Substitutions in a nanobody modelled against a DUF5615 protein

The target was a bacterial DUF5615 domain-containing protein, or possibly one domain of it.

Target sequence: MKLLADENIDKPIVARLRVDGHIVFYVAEIGPGLPDNKVIELSNKEEALLLTADKDFGELVFRQSLIMQGVILIRLAGLPSGYKAELVSKVIKEHI

Starting nanobody, numbered sequentially along the chain: QVQLVESGGGLVQAGGSLRLACIASGRNVTNMPMAWFRQAPGKEREFVAAIAPILRRTYYGESVKGRFTISRDNAKNTVYLQMNRLKPEDTAVYFCAAQSGKIFGVLFILDLNFWGQGTQVTVSS

Modelled complex:
């Protein structure tokens, strides 16, 4: 599937999802500091699911239906990045 | 609801060992991701260990790597923490935590939603 990973997503999560065979657009690679409205625009253009750790942005996108494909909100602070990557991989596999 | 119950804490001399258990009960506990955290007095809660639910890959905090071993018994929905070569700095309340996903239409939320009450580990010199 296609995902757009927000700048606040750990690189190991992006790497794992690419190994899993997903197409992942990563904001940290595209242009650090990309404004939220451009993140939304790109996610819809590519028909990509938004992946973000920003609670307010993720909930806004959902409440206002700003991204057609939807959003995964990661609230796993304190866990190792490798373990977070395994949990994210599991959710996508179970719910795609 | 999910309930997490820790056990196996106590007082032990430095260099000794303890085995903690965390038993999960309730709905949808099969293969639930579970992890250990600890909190010493006056300090923030810190990550100790986790085990991946499917591949059983293990993860450890740097201060416990090589001394602690996490394992899982799926038949009992129980995660164990074997703590060897204990040091006074391992003294803390040890908590079990579990992750669940919440789905609201096209919103998926991954969070650490469930926490046990904790079990005290005290390591004397």
């Amino acid at each position: 599937m296609k995902l757009l990973a927000d700048e606040n997503i750990d690189k190991p999560i992006v790497a794992r999802l690419r190994v899993d065979g997903h197409i992942v657009f990563y904001v940290a690679e595209i242009g650090p500091g990309l404004p939220d409205n451009k993140v939304i625009e790109l996610s819809n253009k590519e028909e990509a699911l938004l992946l973000t750790a920003d609670k307010d942005f993720g909930e806004l996108v959902f409440r206002q239906s700003l991204i057609m494909q939807g959003v995964i909100l990661i609230r796993l602070a304190g866990l190792p990045s490798g373990y977070k990557a395994e949990l994210v991989s599991k959710v996508i596999k179970e719910h795609i | 609801q999910v309930q997490l119950v820790e056990s196996g804490g106590g007082l032990v001399q430095a260099g000794g060992s303890l085995r903690l258990a965390c038993i999960a009960s309730g709905r949808n506990v099969t293969n639930m991701p579970m992890a250990w955290f600890r909190q010493a007095p006056g300090k923030e809660r810190e990550f100790v260990a986790a085990i991946a639910p499917i591949l059983r890959r293990t993860y450890y905090g740097e201060s416990v790597k090589g001394r602690f071993t996490i394992s899982r018994d799926n038949a009992k929905n129980t995660v164990y923490l074997q703590m060897n070569r204990l040091k006074p700095e391992d003294t803390a309340v040890y908590f079990c935590a579990a992750q669940s996903g919440k789905i609201f239409g096209v919103l998926f939320i991954l969070d650490l939603n469930f926490w046990g009450q904790g079990t005290q580990v005290t390591v004397s010199s």

Nothing was measured in a laboratory: every structure was computed, and every effect was judged from the predicted interface.

The first mutant combined F108I and D111E in the nanobody's CDR3 loop. F108 made backbone hydrogen bonds with the target's V71 and L73 and lay against its I72 and H95, while D111 touched its R75. Once these substitutions were introduced, predicted binding was about the same, and the starting design remained the incumbent, the best so far. Both new residues kept the old contacts, probably because one was still hydrophobic and the other still acidic.

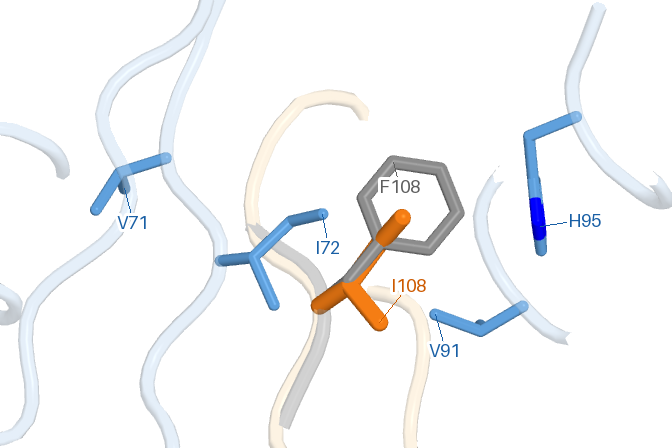
F108I beside target V71, I72, V91 and H95, with the old side chain gray, the new one orange and target residues blue. Throughout, dashed lines are the polar contacts of just the one model drawn; some don't hold up in repeat predictions, and the text doesn't count them.

The next mutant paired F108I with I109T, replacing a CDR3 isoleucine that rested on the target's L73. Predicted affinity fell sharply, and no reliable binding arrangement emerged. Since F108I had been tolerated before, suspicion fell on threonine, whose hydroxyl may have been a poor partner for a leucine surface.

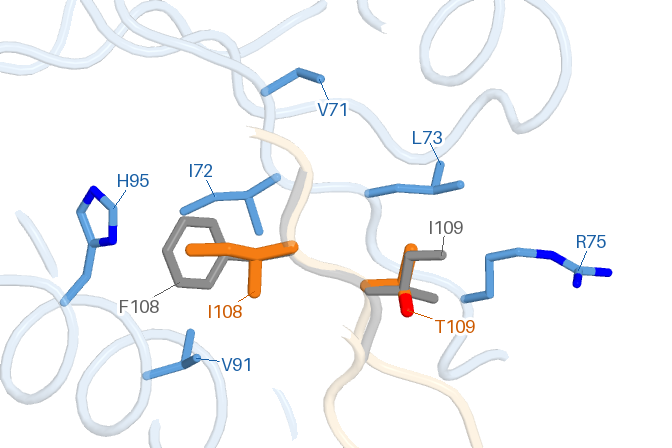
F108I and I109T with target V71, I72, L73, R75, V91 and H95.

R57M and L107F were then tried together. In CDR2, R57 formed a salt bridge with the target's E86 but also sat near its positively charged R16. In CDR3, L107 nestled against target F62 and V71. This mutant was predicted to bind much worse, and could not be placed on the target with confidence. Either the missing salt bridge or the bulkier ring might have been responsible.

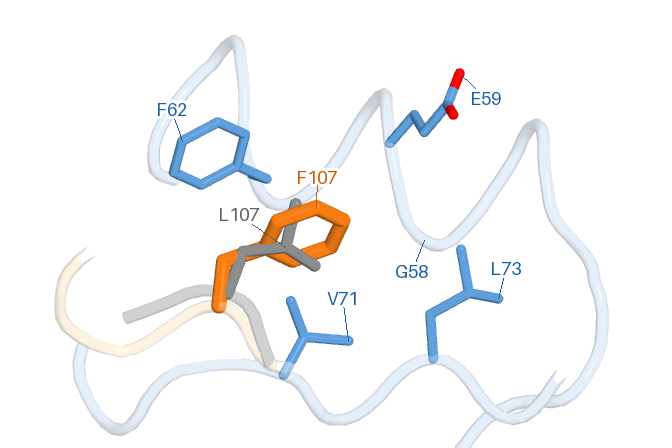
L107F among target G58, E59, F62, V71 and L73.

Another mutant changed the same two residues, with R57E reversing the charge beside target E86 and R16, and L107F again facing target F62 and V71. Judged against the incumbent, its modelled hold was looser, and its position was uncertain. Glutamate could have been repelled by the target's E86, although the shared L107F was an equally plausible cause.

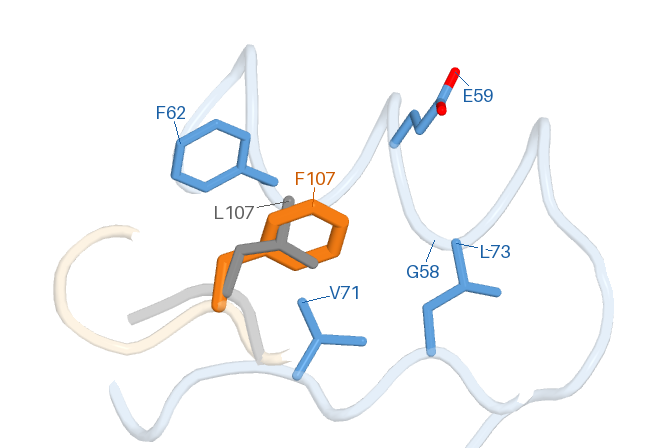
L107F with target F62 and V71 and the nearby G58, E59 and L73.

L107F was next combined with Y59R. The CDR2 tyrosine lay across the target's P80, G82, Y83 and E86, and hydrogen-bonded to E86. With both substitutions in place, the nanobody became a far weaker predicted binder, with no dependable pose. Every mutant carrying L107F had now lost ground, suggesting that the site preferred leucine's size and shape, but it had never been tested alone.

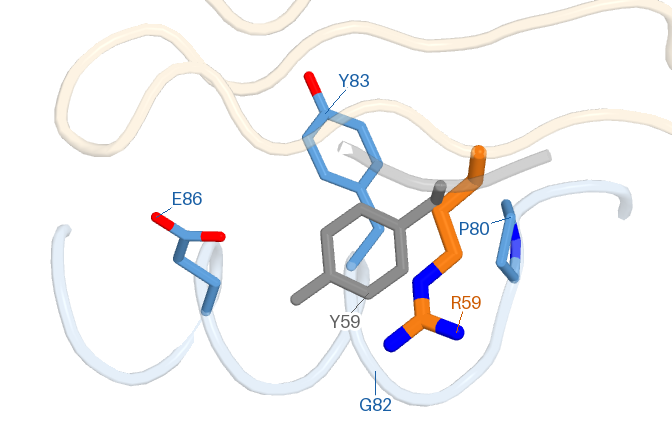
Y59R beside target P80, G82, Y83 and E86.

R57S with I109T replaced both the arginine that bridged to target E86 and the isoleucine that touched target L73. Computed affinity dropped steeply, and no convincing complex was obtained. This second large loss with I109T strengthened the case against threonine there, while leaving the effect of serine unresolved.

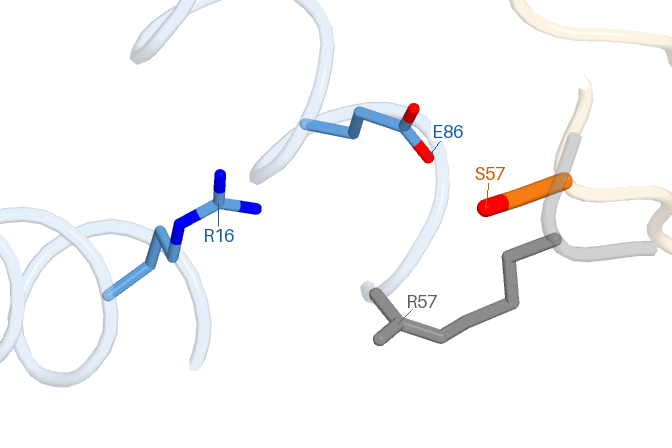
R57S near target R16 and E86.

F108Y and D111W enlarged the CDR3 side chains that met target I72 and H95, and target R75, respectively. The prediction was that this mutant bound much worse. Without a trustworthy pose, the cause remained open. The added bulk may have crowded the stretch where the two backbones paired, since the more compact isoleucine and glutamate had been accepted.

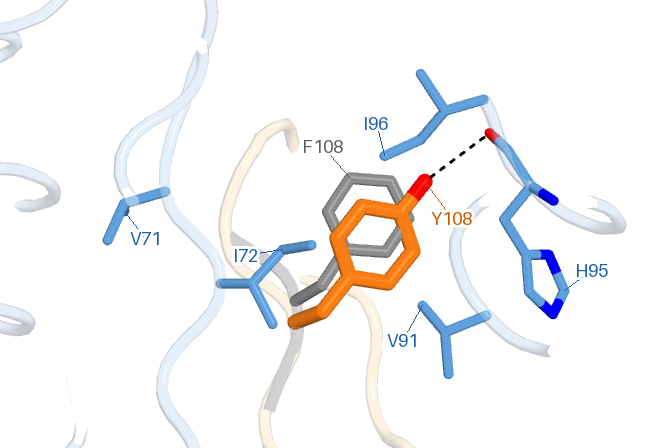
F108Y among target V71, I72, V91, H95 and I96.

The following mutant carried I54T, at a CDR2 residue touching target K90, and I109Y, at the residue over target L73. Its predicted grip was neither clearly firmer nor looser than the incumbent's. T54 made no lasting contact, whereas Y109 reached both L73 and R75 on the target. Position 109 thus had room for a ring, which may have supplied nonpolar surface that threonine lacked.

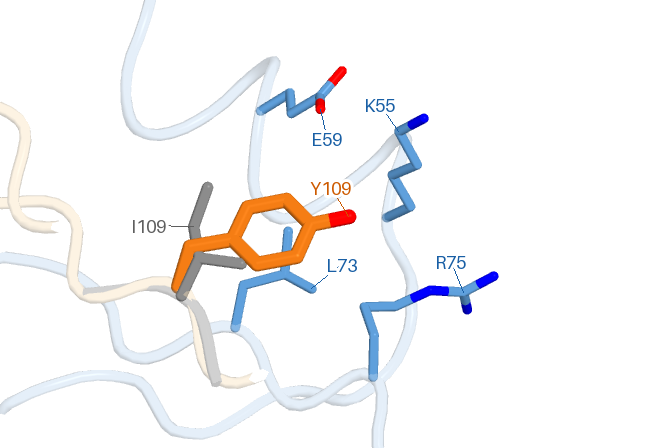
I109Y with target K55, E59, L73 and R75.

I54Y was tested with L110D. I54 leaned on target K90, while L110, in CDR3, made backbone hydrogen bonds with target L73 and R75 and tucked its side chain among target L76, L87, V88 and V91. After these substitutions, the nanobody was predicted to be a much weaker binder and had no credible placement. Burying a carboxylate among hydrophobic residues is costly, which made aspartate the likelier culprit.

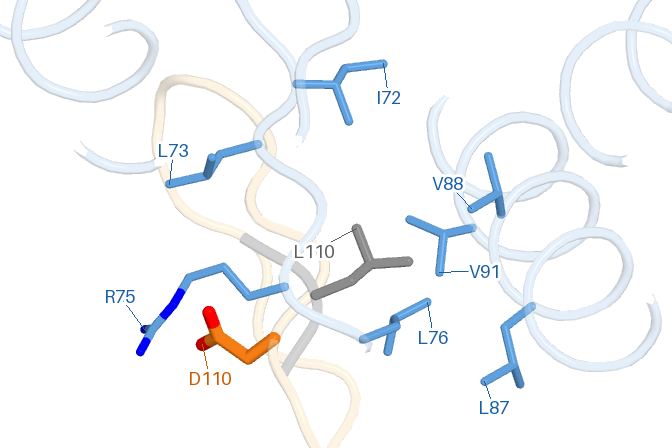
L110D among target I72, L73, R75, L76, L87, V88 and V91.

R57S returned, this time with V106R. R57 lay between target E86 and R16, and the CDR3 residue V106 touched target F62 and G70 while pairing its backbone with target V71. Predicted affinity rose greatly, and this mutant became the incumbent. S57 hydrogen-bonded to the target's E86, and R106 kept the backbone pairing but gave up valine's packing. Serine may have preserved a polar link while relieving repulsion from target R16, though the contacts did not explain what arginine added. The salt bridge had proved dispensable, pointing back to I109T in the earlier R57S mutant.

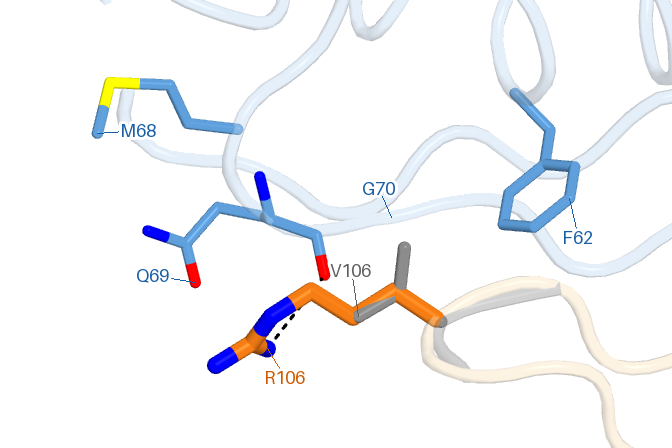
V106R beside target F62, M68, Q69 and G70.

On this new background, P53L and Y59R altered the CDR2 proline against target K90 and the tyrosine spanning target P80, G82, Y83 and E86. The mutant was expected to bind worse. L53 had no steady partner, and R59 formed a salt bridge with target E86 and still touched Y83, but lost P80 and G82. Nanobody L55 and L112 gained contacts, while Q99 and L110 slipped off target L87. A salt bridge seemed a poor exchange for the ring's broad packing, consistent with the earlier Y59R mutant.

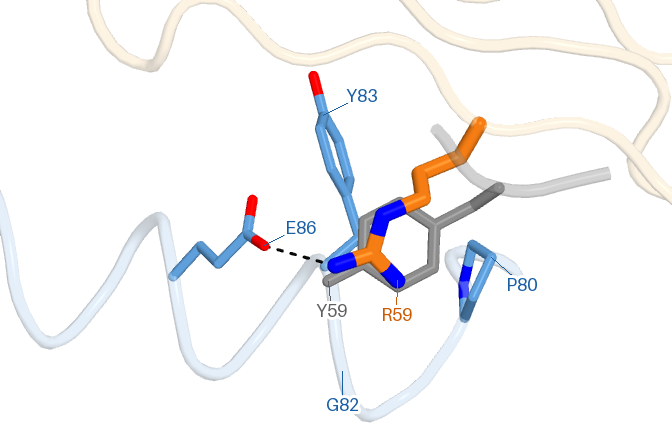
Y59R with target P80, G82, Y83 and E86.

A52Y and L110E changed a CDR2 alanine that only grazed target Y83 and E86, and the leucine seated among target L76, L87, V88 and V91. Compared with the incumbent, the modelled hold was far looser, and no pose could be trusted. As with aspartate, an acid in that hydrophobic pocket was the probable problem, although tyrosine might also have crowded CDR2.

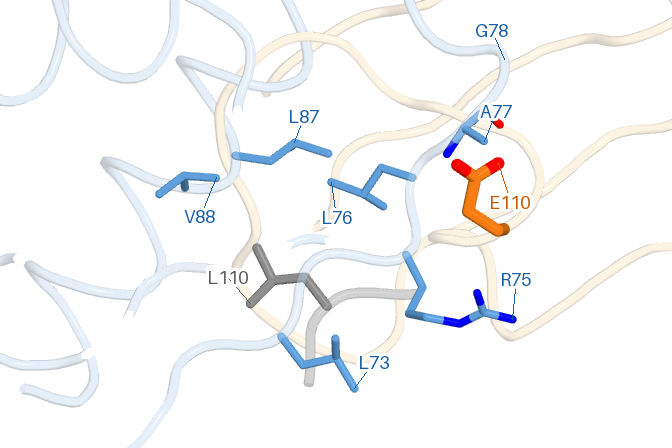
L110E, laid onto the incumbent's pose, with target L73, R75, L76, L87 and V88.

G101A was then paired with F108I, both in CDR3. G101 had no consistent contact, and F108 at this stage touched target I72, H95 and I96. Once the pair was introduced, the nanobody became a tighter predicted binder and took over as incumbent. A101 brushed target V91 and H95. I108 kept its backbone bonds but packed only against target I96, and nanobody I109 gained contact with target R75. These small shifts hardly explained the gain. Alanine may have stiffened the loop, but its contribution was not isolated.

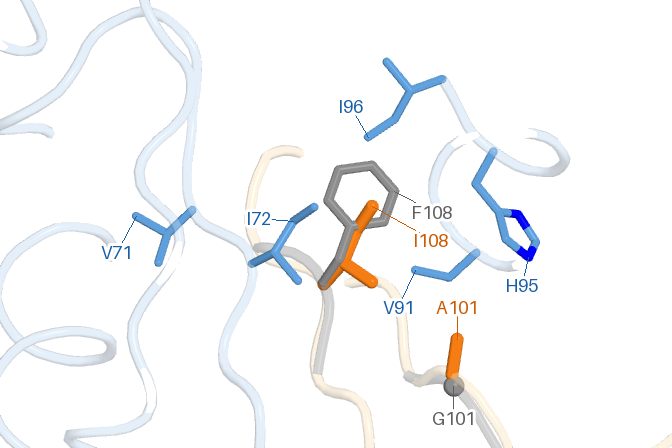
F108I and G101A with target V71, I72, V91, H95 and I96.

P33L and L55M replaced a CDR1 proline lying against target L87 and K90, and a CDR2 leucine that skimmed target R16 and E86. Computed affinity went down by a large margin. L33 touched target L79, Y83 and L87, and M55 found no stable partner. Although nanobody F37 reached target G78, the hydrogen bonds from M34 to target Y83 and from S57 to target E86 vanished, as did P53's contact with target K90. The larger residue at 33 may have displaced its neighbours.

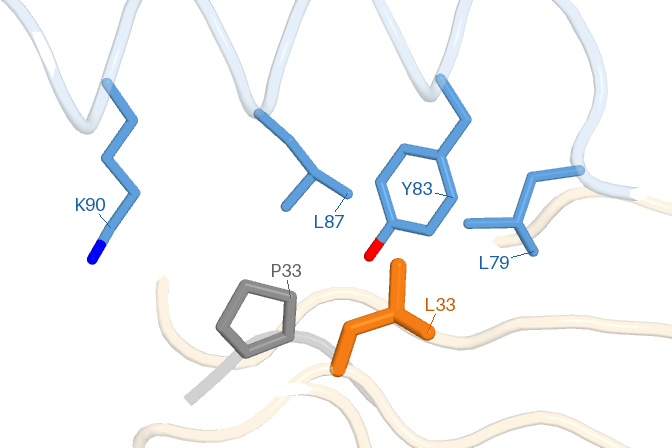
P33L beside target L79, Y83, L87 and K90.

P33F and L110M revisited the proline by target L87 and K90 and the leucine in the target's hydrophobic pocket. This mutant, too, was predicted to bind much worse. F33 added target Y83 and E86 to its contacts, and M110 picked up target I72 and I74 but left L76. Nanobody N31 gained a backbone hydrogen bond to target K90, while I51 lost its bond to target Y83. Both enlargements at 33 had thus coincided with losing a backbone bond to the target's Y83, suggesting that compact proline helped seat the loops.

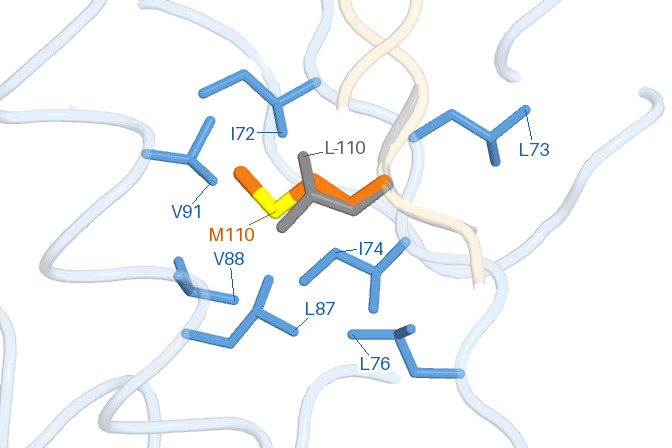
L110M among target I72, L73, I74, L76, L87, V88 and V91.

Q99I and I109V changed the CDR3 glutamine touching target L87 and the isoleucine touching target L73 and R75. Judged against the incumbent, the predicted hold was firmer, and both substitutions were kept. I99 packed against target L76 and L79 as well as L87, while V109 retained only L73. Nanobody F37, I108 and L110 gained target G78, V91 and I74, respectively. A hydrocarbon side chain probably suited this leucine cluster better than an amide, though valine may also have helped.

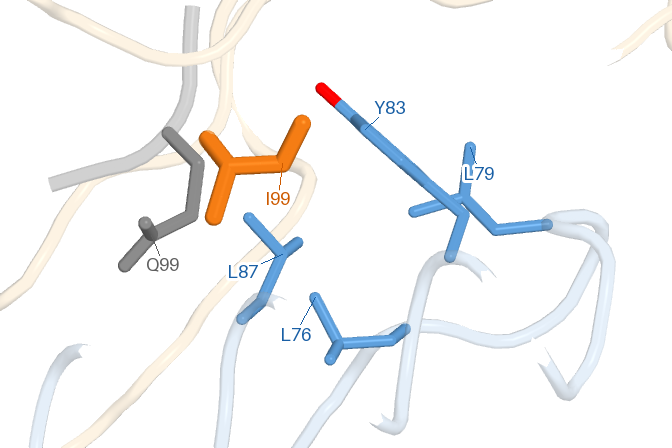
Q99I with target L76, L79, Y83 and L87.

That mutant was the best overall. It carried R57S, Q99I, G101A, V106R, F108I and I109V, had a confidently modelled interface, and was predicted to bind far better than the start.

Final sequence: QVQLVESGGGLVQAGGSLRLACIASGRNVTNMPMAWFRQAPGKEREFVAAIAPILRSTYYGESVKGRFTISRDNAKNTVYLQMNRLKPEDTAVYFCAAISAKIFGRLIVLDLNFWGQGTQVTVSS

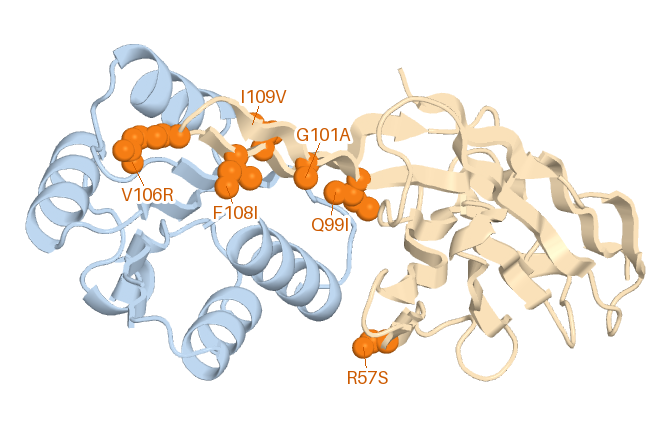
The whole final complex, with the target pale blue, the nanobody pale orange and side chains that differ from the start as orange spheres.

The predictions favored a CDR3 that ran along the target's strand, with nanobody residues 106, 108, 110 and 112 forming backbone hydrogen bonds to target V71, L73 and R75. Around this pairing they favored aliphatic side chains: leucine at 110 in the pocket by target L76, L87, V88 and V91, isoleucine at 99 on the leucine cluster, leucine at 107 against target F62, and isoleucine and valine at 108 and 109. Alanine at 101 and arginine at 106 accompanied gains for less clear reasons.

On the target's helix around Y83 and E86, the predictions favored compact proline at nanobody position 33, tyrosine at 59, and a small, neutral hydrogen-bonding serine at 57. The unchanged framework residues F37 and F47 covered target L79.

The predictions disfavored acids at nanobody position 110, larger residues at 33, phenylalanine at 107, threonine at 109 and arginine at 59. Each appeared in more than one losing mutant, but always with a second substitution, so these cautions remained inferences.